The target is an endonuclease from Flavobacterium.

Target sequence: MKMENTNYIIYKAQNIITGECYIGATTKSIEERKQDHLQKANSGSSQKFHDAITTSGAGNFVWEQLDTASNPNELAEKETKYIYDFKAQEEGYNSDCGGGFQKLVYQYNENGILIETYNNLTEIKETLGIDKQRISSACLNSKMYDGFFWSYRQLEKIIPKTDFRLKAVNQYSLNQEFIENFKSASEASRKTGISKSCITKCCRNERKSSGGYIWNYL

Starting minibinder: QLPEDLISPGELERRFQAFRAATNARREERYRRLGLSGSARYPPSEEGQYELFLYILRRRHRRQ

Co-folded model of the target and the binder:
Amino acid sequence: MKMENTNYIIYKAQNIITGECYIGATTKSIEERKQDHLQKANSGSSQKFHDAITTSGAGNFVWEQLDTASNPNELAEKETKYIYDFKAQEEGYNSDCGGGFQKLVYQYNENGILIETYNNLTEIKETLGIDKQRISSACLNSKMYDGFFWSYRQLEKIIPKTDFRLKAVNQYSLNQEFIENFKSASEASRKTGISKSCITKCCRNERKSSGGYIWNYL
Amino acid sequence: QLPEDLISPGELERRFQAFRAATNARREERYRRLGLSGSARYPPSEEGQYELFLYILRRRHRRQ
């Protein structure tokens, strides 16, 4: 299997007439991103940078790569850093302090297992109905919210690989005859209608049977 | 009473697989758009997707 290379690029477009600049972040080549900006400027965009392109002329901007990143969240962090360093918001063409490039949010259960990734806080609000501030606070303060860990970073620490909720379970009749194997207690519960809690108690020998069956881990 | 207990096992499974298909499609689109591939991807397991499905179902039930 071949690894795909993805360019996460921070670039600067500097107006040689005024000295003012724009800092951008892209997953495209700088040339492709440049053409996107030129096209929007020609179509009447009112963005400050696009106005400057129209007023000063596209040929009076110098485009250069400033940095790279290894993932979208690092890209967003670097965008903010460079906007600050070059004063591109206060003295240049950036409308805000950056970081608006898509910043993934990672959702982990209490055992550190990844549950889902989200494009941004808006997707979480639309999908889960949770206010953006609550998720942002959980990410920034490294605390659980509503039973999950939320992070702007992919966890790199060793996360317990054994999650007993992911262990396969076997279903037996009360006469101890094998009936079916399920990939997890959750699958067994889903397909049989028997409480997941009751199934796992049987597997842990805290209960003799559940739903008229015997249950064991594989 | 939990909302998943008010749904037949067959209907619950159908809803879960529909949720899985939709969620997988959104994740694949995100990966394609962002140029992520191979080991750079971080796909959740089916078990993790079911945990999320139940979490959403329960949240919607509470917000009636």
């Amino acid at each position: 299997m071949k690894m795909e290379n993805t360019n996460y690029i921070i670039y600067k477009a500097q107006n040689i007439i005024t000295g003012e600049c724009y800092i951008g972040a892209t997953t495209k080549s700088i040339e492709e991103r440049k053409q996107d900006h030129l096209q929007k400027a020609n179509s009447g965009s009112s963005q400050k940078f696009h106005d400057a392109i129209t007023t000063s002329g596209a040929g009076n901007f110098v485009w250069e790569q400033l940095d790279t990143a290894s993932n979208p969240n690092e890209l967003a962090e670097k965008e903010t850093k460079y906007i600050y360093d070059f004063k591109a918001q206060e003295e240049g063409y950036n409308s805000d302090c950056g970081g608006g490039f898509q910043k993934l949010v990672y959702q982990y259960n209490e055992n550190g297992i990844l549950i889902e990734t989200y494009n941004n806080l808006t997707e979480i609000k639309e999908t889960l109905g949770i206010d953006k501030q609550r998720i942002s606070s959980a990410c920034l303060n490294s605390k659980m919210y509503d039973g999950f860990f939320w992070s702007y970073r992919q966890l790199e620490k060793i996360i317990p690989k054994t999650d007993f909720r992911l262990k396969a379970v076997n279903q037996y009749s009360l006469n101890q005859e094998f009936i079916e194997n399920f990939k997890s207690a959750s699958e067994a519960s889903r397909k049989t209608g028997i409480s997941k809690s009751c199934i796992t108690k049987c597997c842990r020998n805290e209960r003799k049977s559940s739903g008229g069956y015997i249950w064991n881990y594989l | 009473q939990l909302p998943e207990d008010l749904i037949s096992p067959g209907e619950l499974e159908r809803r879960f697989q529909a949720f899985r298909a939709a969620t997988n499609a959104r994740r694949e689109e995100r990966y394609r758009r962002l140029g992520l591939s191979g080991s750079a991807r971080y796909p959740p397991s089916e078990e993790g997707q079911y945990e999320l499905f139940l979490y959403i179902l329960r949240r919607r039930h509470r917000r009636q």

All structures and binding outcomes here are computed predictions, and none has been measured.

Round 1 makes Pro9Arg, Ala40Ile and Glu46Ala in the starting binder. Pro9 grazes the target around Thr192, Ala40 has no steady contact, and Glu46 forms a salt bridge with target Arg190. The predicted outcome is a loss of binding. Ile40 packs against target Tyr106 and Gln154, but the pose shifts, and target Arg190 loses its contacts with binder positions 13, 16 and 46. Removing an acid and adding a base near that arginine may be the cost. The starting design remains the parent, the best so far and the basis for the next round.

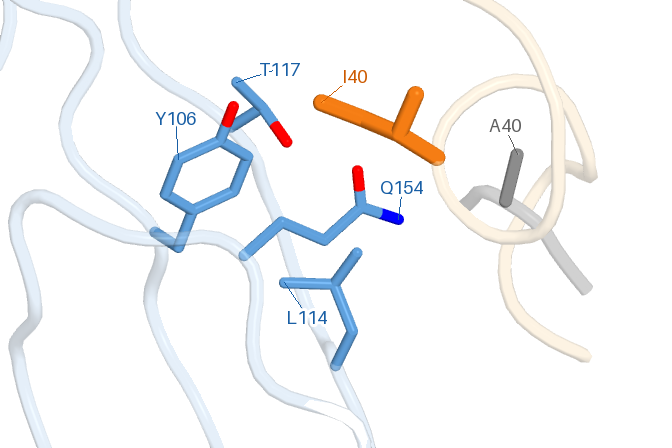
Ala40Ile, with the old side chain gray, the new one orange, and target residues including Tyr106 and Gln154 blue. In every panel, a dashed line is a polar contact in that particular model; only those that persist from model to model count as bonds in the text.

Round 2 combines Tyr42Ala, Glu47Asp and Gly48Ala. Loop residue Tyr42 rests on target Tyr106, Leu114 and Gln154. In the binder's second helix, Glu47 hydrogen-bonds to target Ser184 and Ser186, and Gly48 hardly reaches target Ile115. The combination is predicted to enhance affinity and becomes the parent. Ala42 gives up the tyrosine's contacts, Asp47 keeps the Ser186 bond, and Ala48 now packs against Ile115. Alanine may both fill a gap and steady the helix, though its share cannot be separated out.

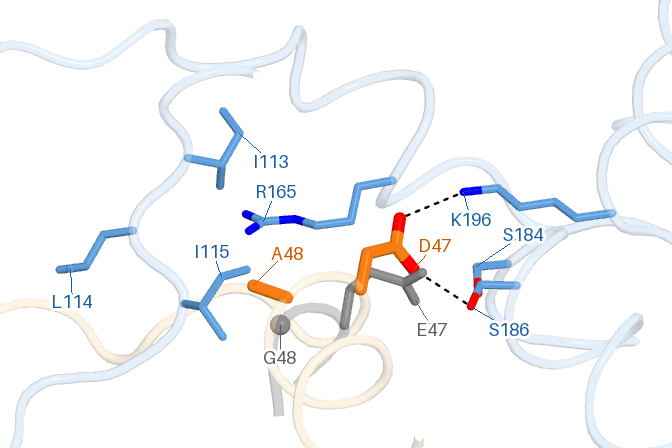
Glu47Asp and Gly48Ala with target Ile115, Ser184 and Ser186.

Round 3 tries Ser37Pro and Glu51Gln. Ser37 touches target Glu4, while Glu51 hydrogen-bonds to target Asn109 and lies against Ile115. The binder is modelled as about level with the parent, which stays. Pro37 has no steady partner and Gln51 loses the packing, but the Asn109 bond survives, suggesting that it does not require a charge.

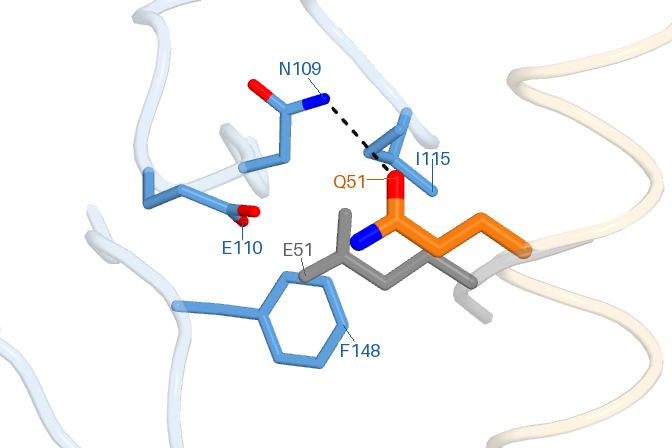
Glu51Gln with target Asn109, Ile115 and Phe148.

Round 4 makes Arg30Glu and Leu36Phe. Arg30, in the first helix, hydrogen-bonds to the backbone of target Thr117, and Leu36 brushes target Thr6 and Tyr8. The pair leaves the predicted hold looser and is set aside. Glu30 retains only packing against target Asn119, and Phe36 finds no lasting contact. Glutamate cannot donate arginine's hydrogen bond, and probably sits poorly near target Glu116 and Glu123.

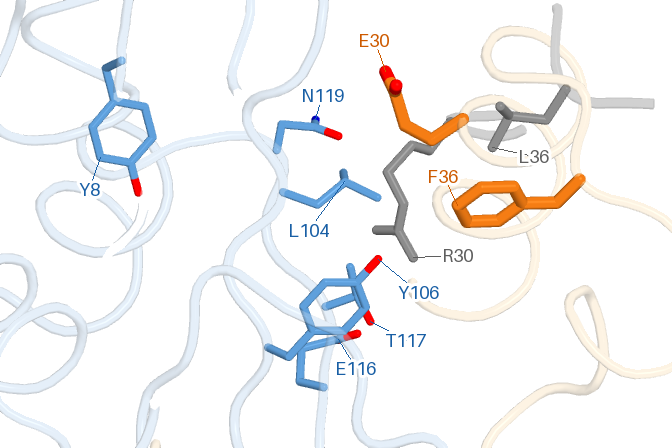
Arg30Glu and Leu36Phe with target Tyr8, Glu116, Thr117 and Asn119.

Round 5 puts Arg26Pro and Leu34Phe into the first helix. Arg26 just reaches target Glu123, and the Leu34 backbone hydrogen-bonds to target Tyr8. According to the model, the pair likely enhances binding, and it becomes the parent. Phe34 settles among target Pro72, Gln102, Leu104 and Asn119, and binder Arg30 gains a salt bridge to target Glu116. The ring's broad packing surface is a plausible reason. Pro26 makes no steady contact, but a proline could reshape the helix, so neither substitution takes sole credit.

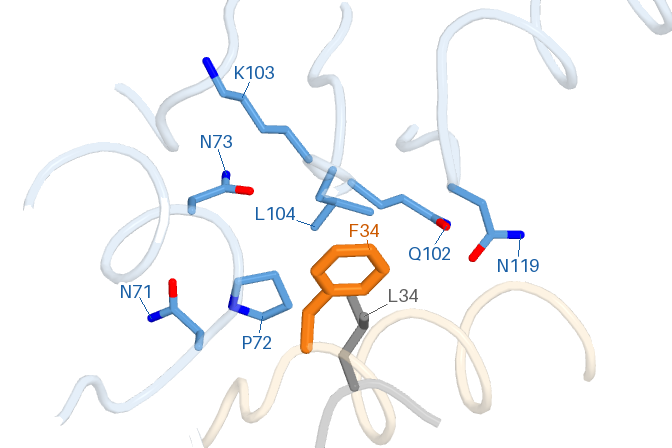
Leu34Phe with target Pro72, Gln102, Leu104 and Asn119, the old binder overlaid on the new pose.

Round 6 brings Ala40Thr, Tyr55Ile and Arg60Leu. Tyr55 lies against target Leu128 and Phe148 and hydrogen-bonds to Asp146, whereas Ala40 and Arg60 only skim the target. The variant is predicted to bind far worse and is dropped. It cannot be placed reliably, so there are no new contacts to read. I suspect position 55, since isoleucine has neither the ring nor the hydroxyl.

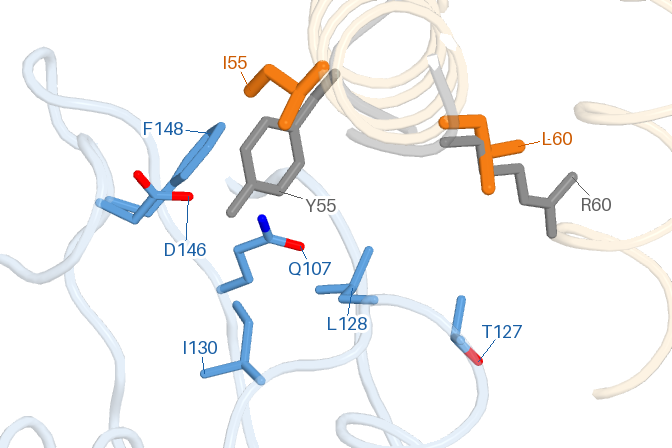
Tyr55Ile and Arg60Leu overlaid on the parent's pose, with target Thr127, Leu128, Asp146 and Phe148.

Round 7 pairs Arg27Tyr with Tyr55Val, replacing the arginine that bridges to target Glu116 along with that same tyrosine. The computed outcome is a large loss of binding. Tyr27 only grazes the target, Val55 keeps just target Phe148, and binder Ile56 and Arg59 lose packing on target Leu128 and Ile130, respectively. Valine seems too short for this patch, though the missing salt bridge may also matter.

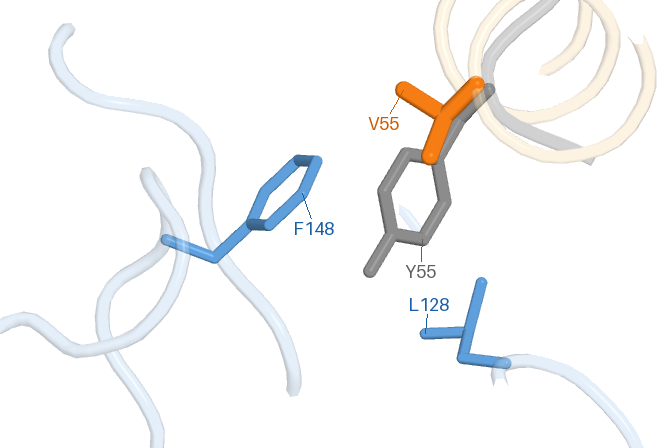
Tyr55Val with target Leu128 and Phe148, the old binder overlaid on the new pose.

Round 8, still on the round 5 parent, makes Leu36Val and Leu52Val. Leu36 lightly touches target Leu104 and Tyr106, and Leu52 packs against target Ile115 and Glu116. The change is predicted to reduce affinity sharply, and no dependable pose emerges. Valine is shorter than leucine and less comfortable in a helix, which could undermine the packing at position 52.

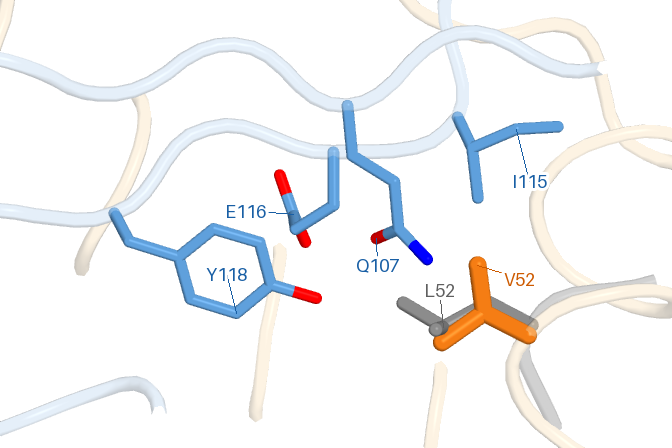
Leu52Val overlaid on the parent's pose, with target Ile115, Glu116 and Tyr118.

Round 9 tries Arg30Pro and Arg32Ser. Arg32 has no steady partner, but Arg30 now bridges target Glu116 and Glu123, hydrogen-bonds to Thr117, and lies along Leu104, Tyr118 and Asn119. The modelled binding is far looser than the parent's. The pose shifts, Pro30 keeps only target Asn119, and binder Phe34 leaves target Leu104. Losing the arginine's network is the likely cause, perhaps with added helix strain.

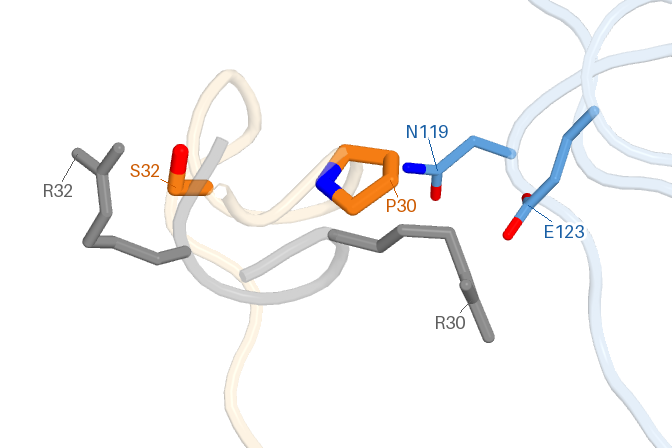
Arg30Pro and Arg32Ser with target Asn119 and Glu123, the old binder overlaid on the new pose.

Round 10 makes Arg33Lys and Leu36Gln. Arg33 hydrogen-bonds to target Asn119, and Leu36 skims target Leu104 and Tyr106. These leave the predicted grip weaker. Neither new residue holds a contact, and the pose moves, bringing binder Tyr55 against target Trp150. Leu36 may help position the loop, but the contacts do not settle the cause.

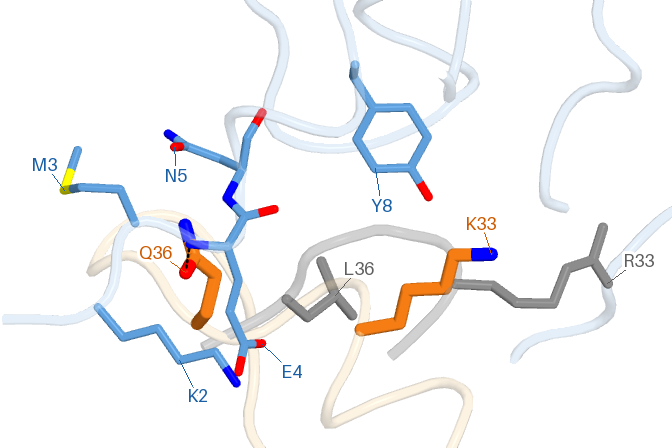
Arg33Lys and Leu36Gln with target Glu4, Asn5 and Tyr8, the old binder overlaid on the new pose.

Round 11 combines Arg33Ala, Ala40Gln and Arg60Glu. Arg33 has its bond to target Asn119, while Ala40 and Arg60 graze target Gln154 and Thr127, respectively. The model suggests no real effect on binding, so the parent stays. Ala33 and Glu60 make no steady contacts, Gln40 gains packing and a backbone hydrogen bond with Gln154, and binder Asp47 bridges to target Arg190. The Arg33 bond appears dispensable, or at least replaceable.

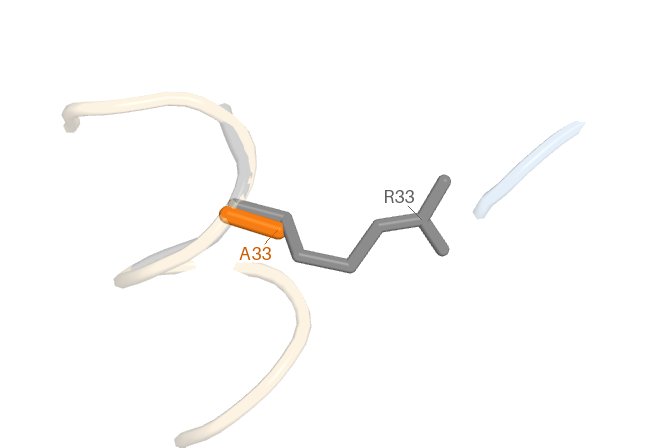
Arg33Ala, the old binder overlaid on the new pose, with no target residue near enough to draw.

Round 12 brings Arg33His, Leu52Met and Arg59Trp. Arg33 bonds to target Asn119, and Leu52 rests on target Ile115 and Glu116. Arg59 bridges to target Asp146, bonds to the Leu128 backbone and packs against Ile130. The variant is expected to bind much worse and is discarded. Its placement is uncertain, but tryptophan cannot make that salt bridge, and methionine may fit less snugly than leucine.

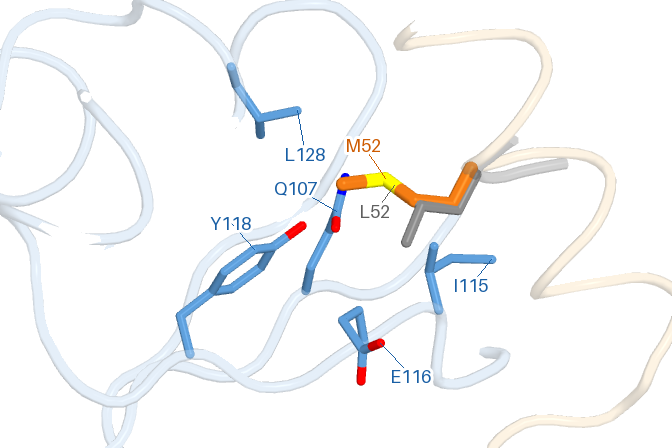
Leu52Met overlaid on the parent's pose, with target Ile115, Glu116 and Leu128.

Round 13 makes Arg33Leu and Glu51Leu, at residues that hydrogen-bond to target Asn119 and Asn109, respectively. The predicted result is a large loss of binding, with no trustworthy pose. Since variants carrying Ala33 or Gln51 are tolerated, I would guess that position 51 needs a suitable hydrogen-bonding group, although Leu33 could do harm of its own.

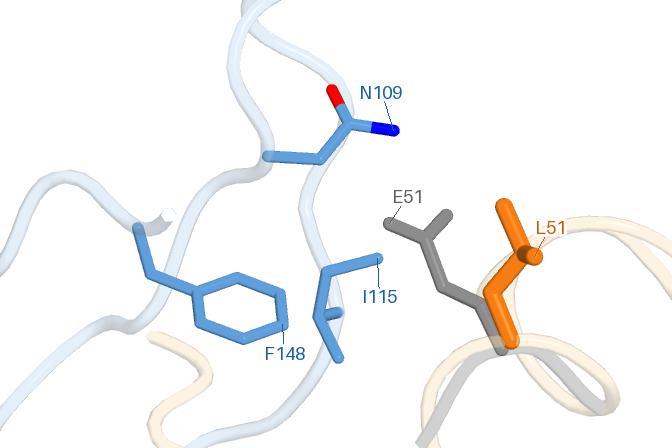
Glu51Leu overlaid on the parent's pose, with target Asn109, Ile115 and Phe148.

Round 14 tries Arg30Asn and Tyr31Ile. Arg30 spans target Glu116 and Glu123, and Tyr31 leans on target Thr117. The pair is computed to reduce affinity greatly. The binder adopts a different pose, with Asn30 bonding to the backbone of target Gly59 and Phe61, and Ile31 against that glycine. Short, neutral asparagine presumably cannot hold the original site.

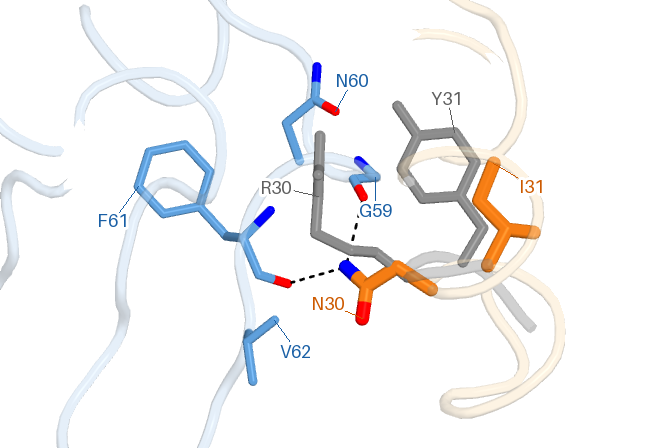
Arg30Asn and Tyr31Ile with target Gly59 and Phe61, the old binder overlaid on the new pose.

Round 15 combines Arg33Ala, Ala40Gln and Pro43Glu. Arg33 bonds to target Asn119, Ala40 grazes target Gln154, and loop residue Pro43 has no steady contact. The binder is predicted to be tighter than the parent and replaces it. Ala33 loses the bond, Gln40 and Glu43 merely brush target Gln154 and Leu114, and binder Tyr31 gains a hydrogen bond to target Thr117. Comparison with round 11 points to adding Glu43, keeping Arg60, or both. The direct contacts explain little, so the effect may be indirect.

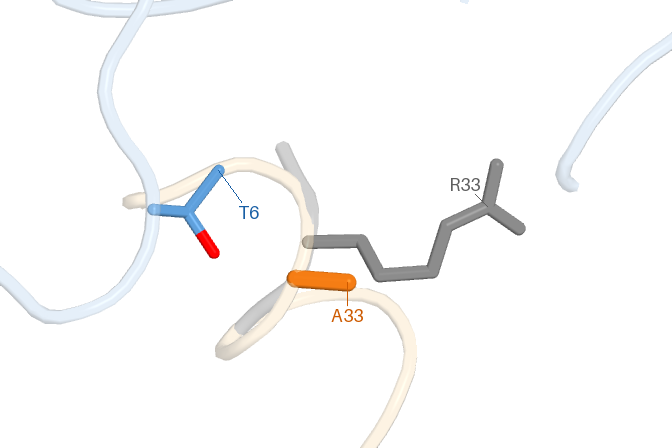
Arg33Ala with target Thr6, the old binder overlaid on the new pose.

Round 16 makes Phe34Ser, Ser39Ala and Glu51Arg. Phe34 covers the target patch around Pro72 and Leu104, Ser39 makes a backbone hydrogen bond with target Gln154, and Glu51 bonds to target Asn109. The set leaves the modelled hold far looser, without a reliable pose. Serine cannot replace the ring's packing, and a long, positive side chain at position 51 may compound the loss.

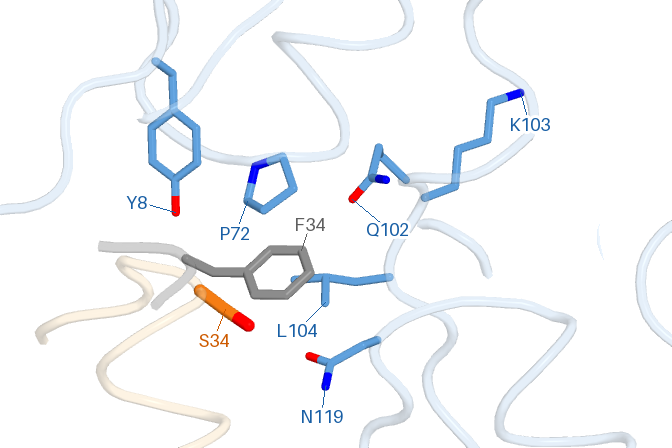
Phe34Ser with target Pro72, Gln102, Lys103, Leu104 and Asn119.

Round 17 tries Gln40Gly, Ala48Gln and Leu52Arg. Gln40 skims target Gln154, while Ala48 and Leu52 both press on target Ile115. By the model's account, binding likely falls steeply, and the binder has no well-defined placement. Long polar side chains probably crowd this close hydrophobic contact, and glycine may slacken the loop.

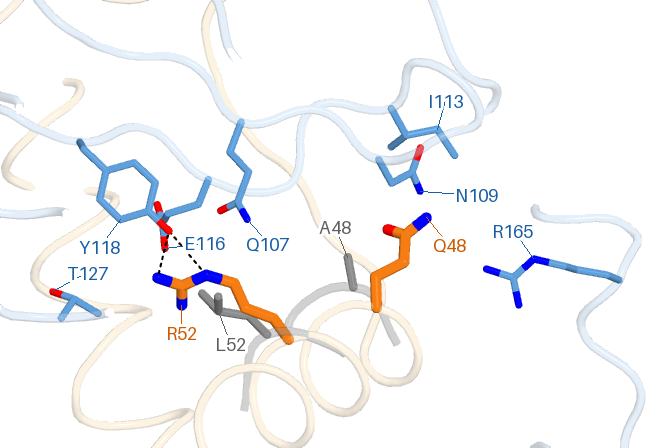
Leu52Arg and Ala48Gln with target Gln107, Ile113, Glu116 and Tyr118.

Round 18 makes Arg30His, Phe34Leu and Leu52Ala. Arg30 bridges target Glu116 and Glu123, Phe34 rests on the target's Pro72 patch, and Leu52 sits on target Ile115. The variant is predicted to bind far worse and is dropped. No convincing pose is found, plausibly because all these side chains shrink together. Earlier parents dock with Leu34, so that reversion alone is unlikely to explain it.

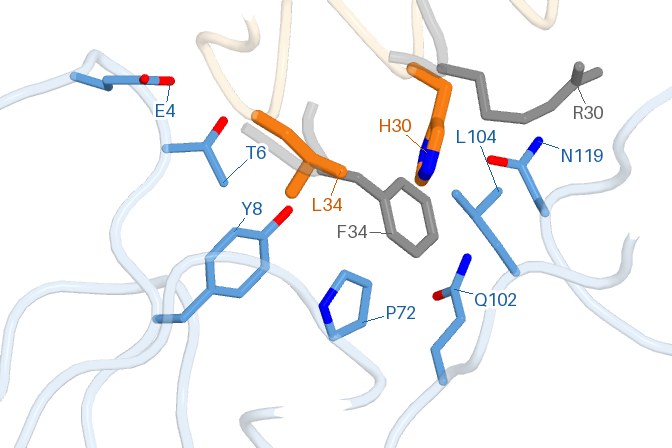
Arg30His and Phe34Leu overlaid on the parent's pose, with target Tyr8, Pro72, Leu104 and Asn119.

The best design overall comes from round 15 and is predicted to bind far better than the start, with a confidently modelled interface. It carries Tyr42Ala, Glu47Asp and Gly48Ala from round 2, Arg26Pro and Leu34Phe from round 5, and Arg33Ala, Ala40Gln and Pro43Glu from round 15.

Final minibinder: QLPEDLISPGELERRFQAFRAATNAPREERYRAFGLSGSQRAEPSEDAQYELFLYILRRRHRRQ

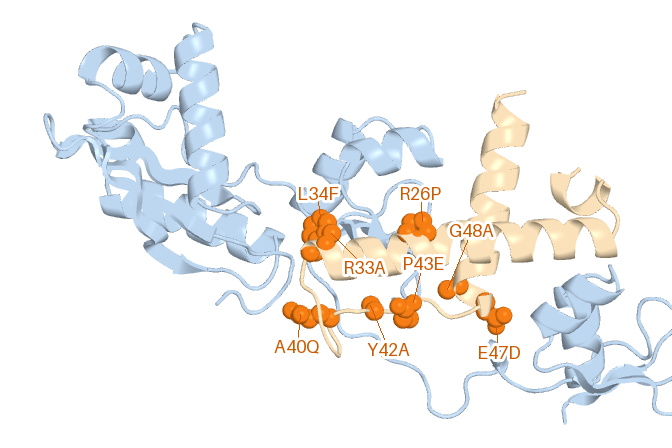
The final complex, with the target pale blue, the binder pale orange, and side chains that differ from the start as orange spheres.

Because the substitutions come in groups, the preferences at individual positions are inferences. On the binder's first helix, the predictions favor arginine at 30, long and positive enough to span target Glu116 and Glu123 while bonding to Thr117, and an aromatic ring at 34 against target Pro72 and Leu104. Binder Arg27 and Tyr31 add contacts to target Glu116 and Thr117. On the second helix, they favor a small alanine at 48 and leucine at 52 over target Ile115, glutamate or glutamine at 51 for target Asn109, and tyrosine at 55 with arginine at 59 for target Leu128 and Asp146. Around target Arg190, they favor keeping the binder's acidic Glu13 and Glu46 and aromatic Phe16 and Tyr50.

Binder positions 33, 40, 42 and 43 appear to offer more freedom. The predictions argue against shortening Arg30 or reversing its charge, trading the rings at 34 and 55 for smaller side chains, putting leucine or arginine at 51, replacing Leu52 even conservatively, and crowding target Ile115 with long polar groups.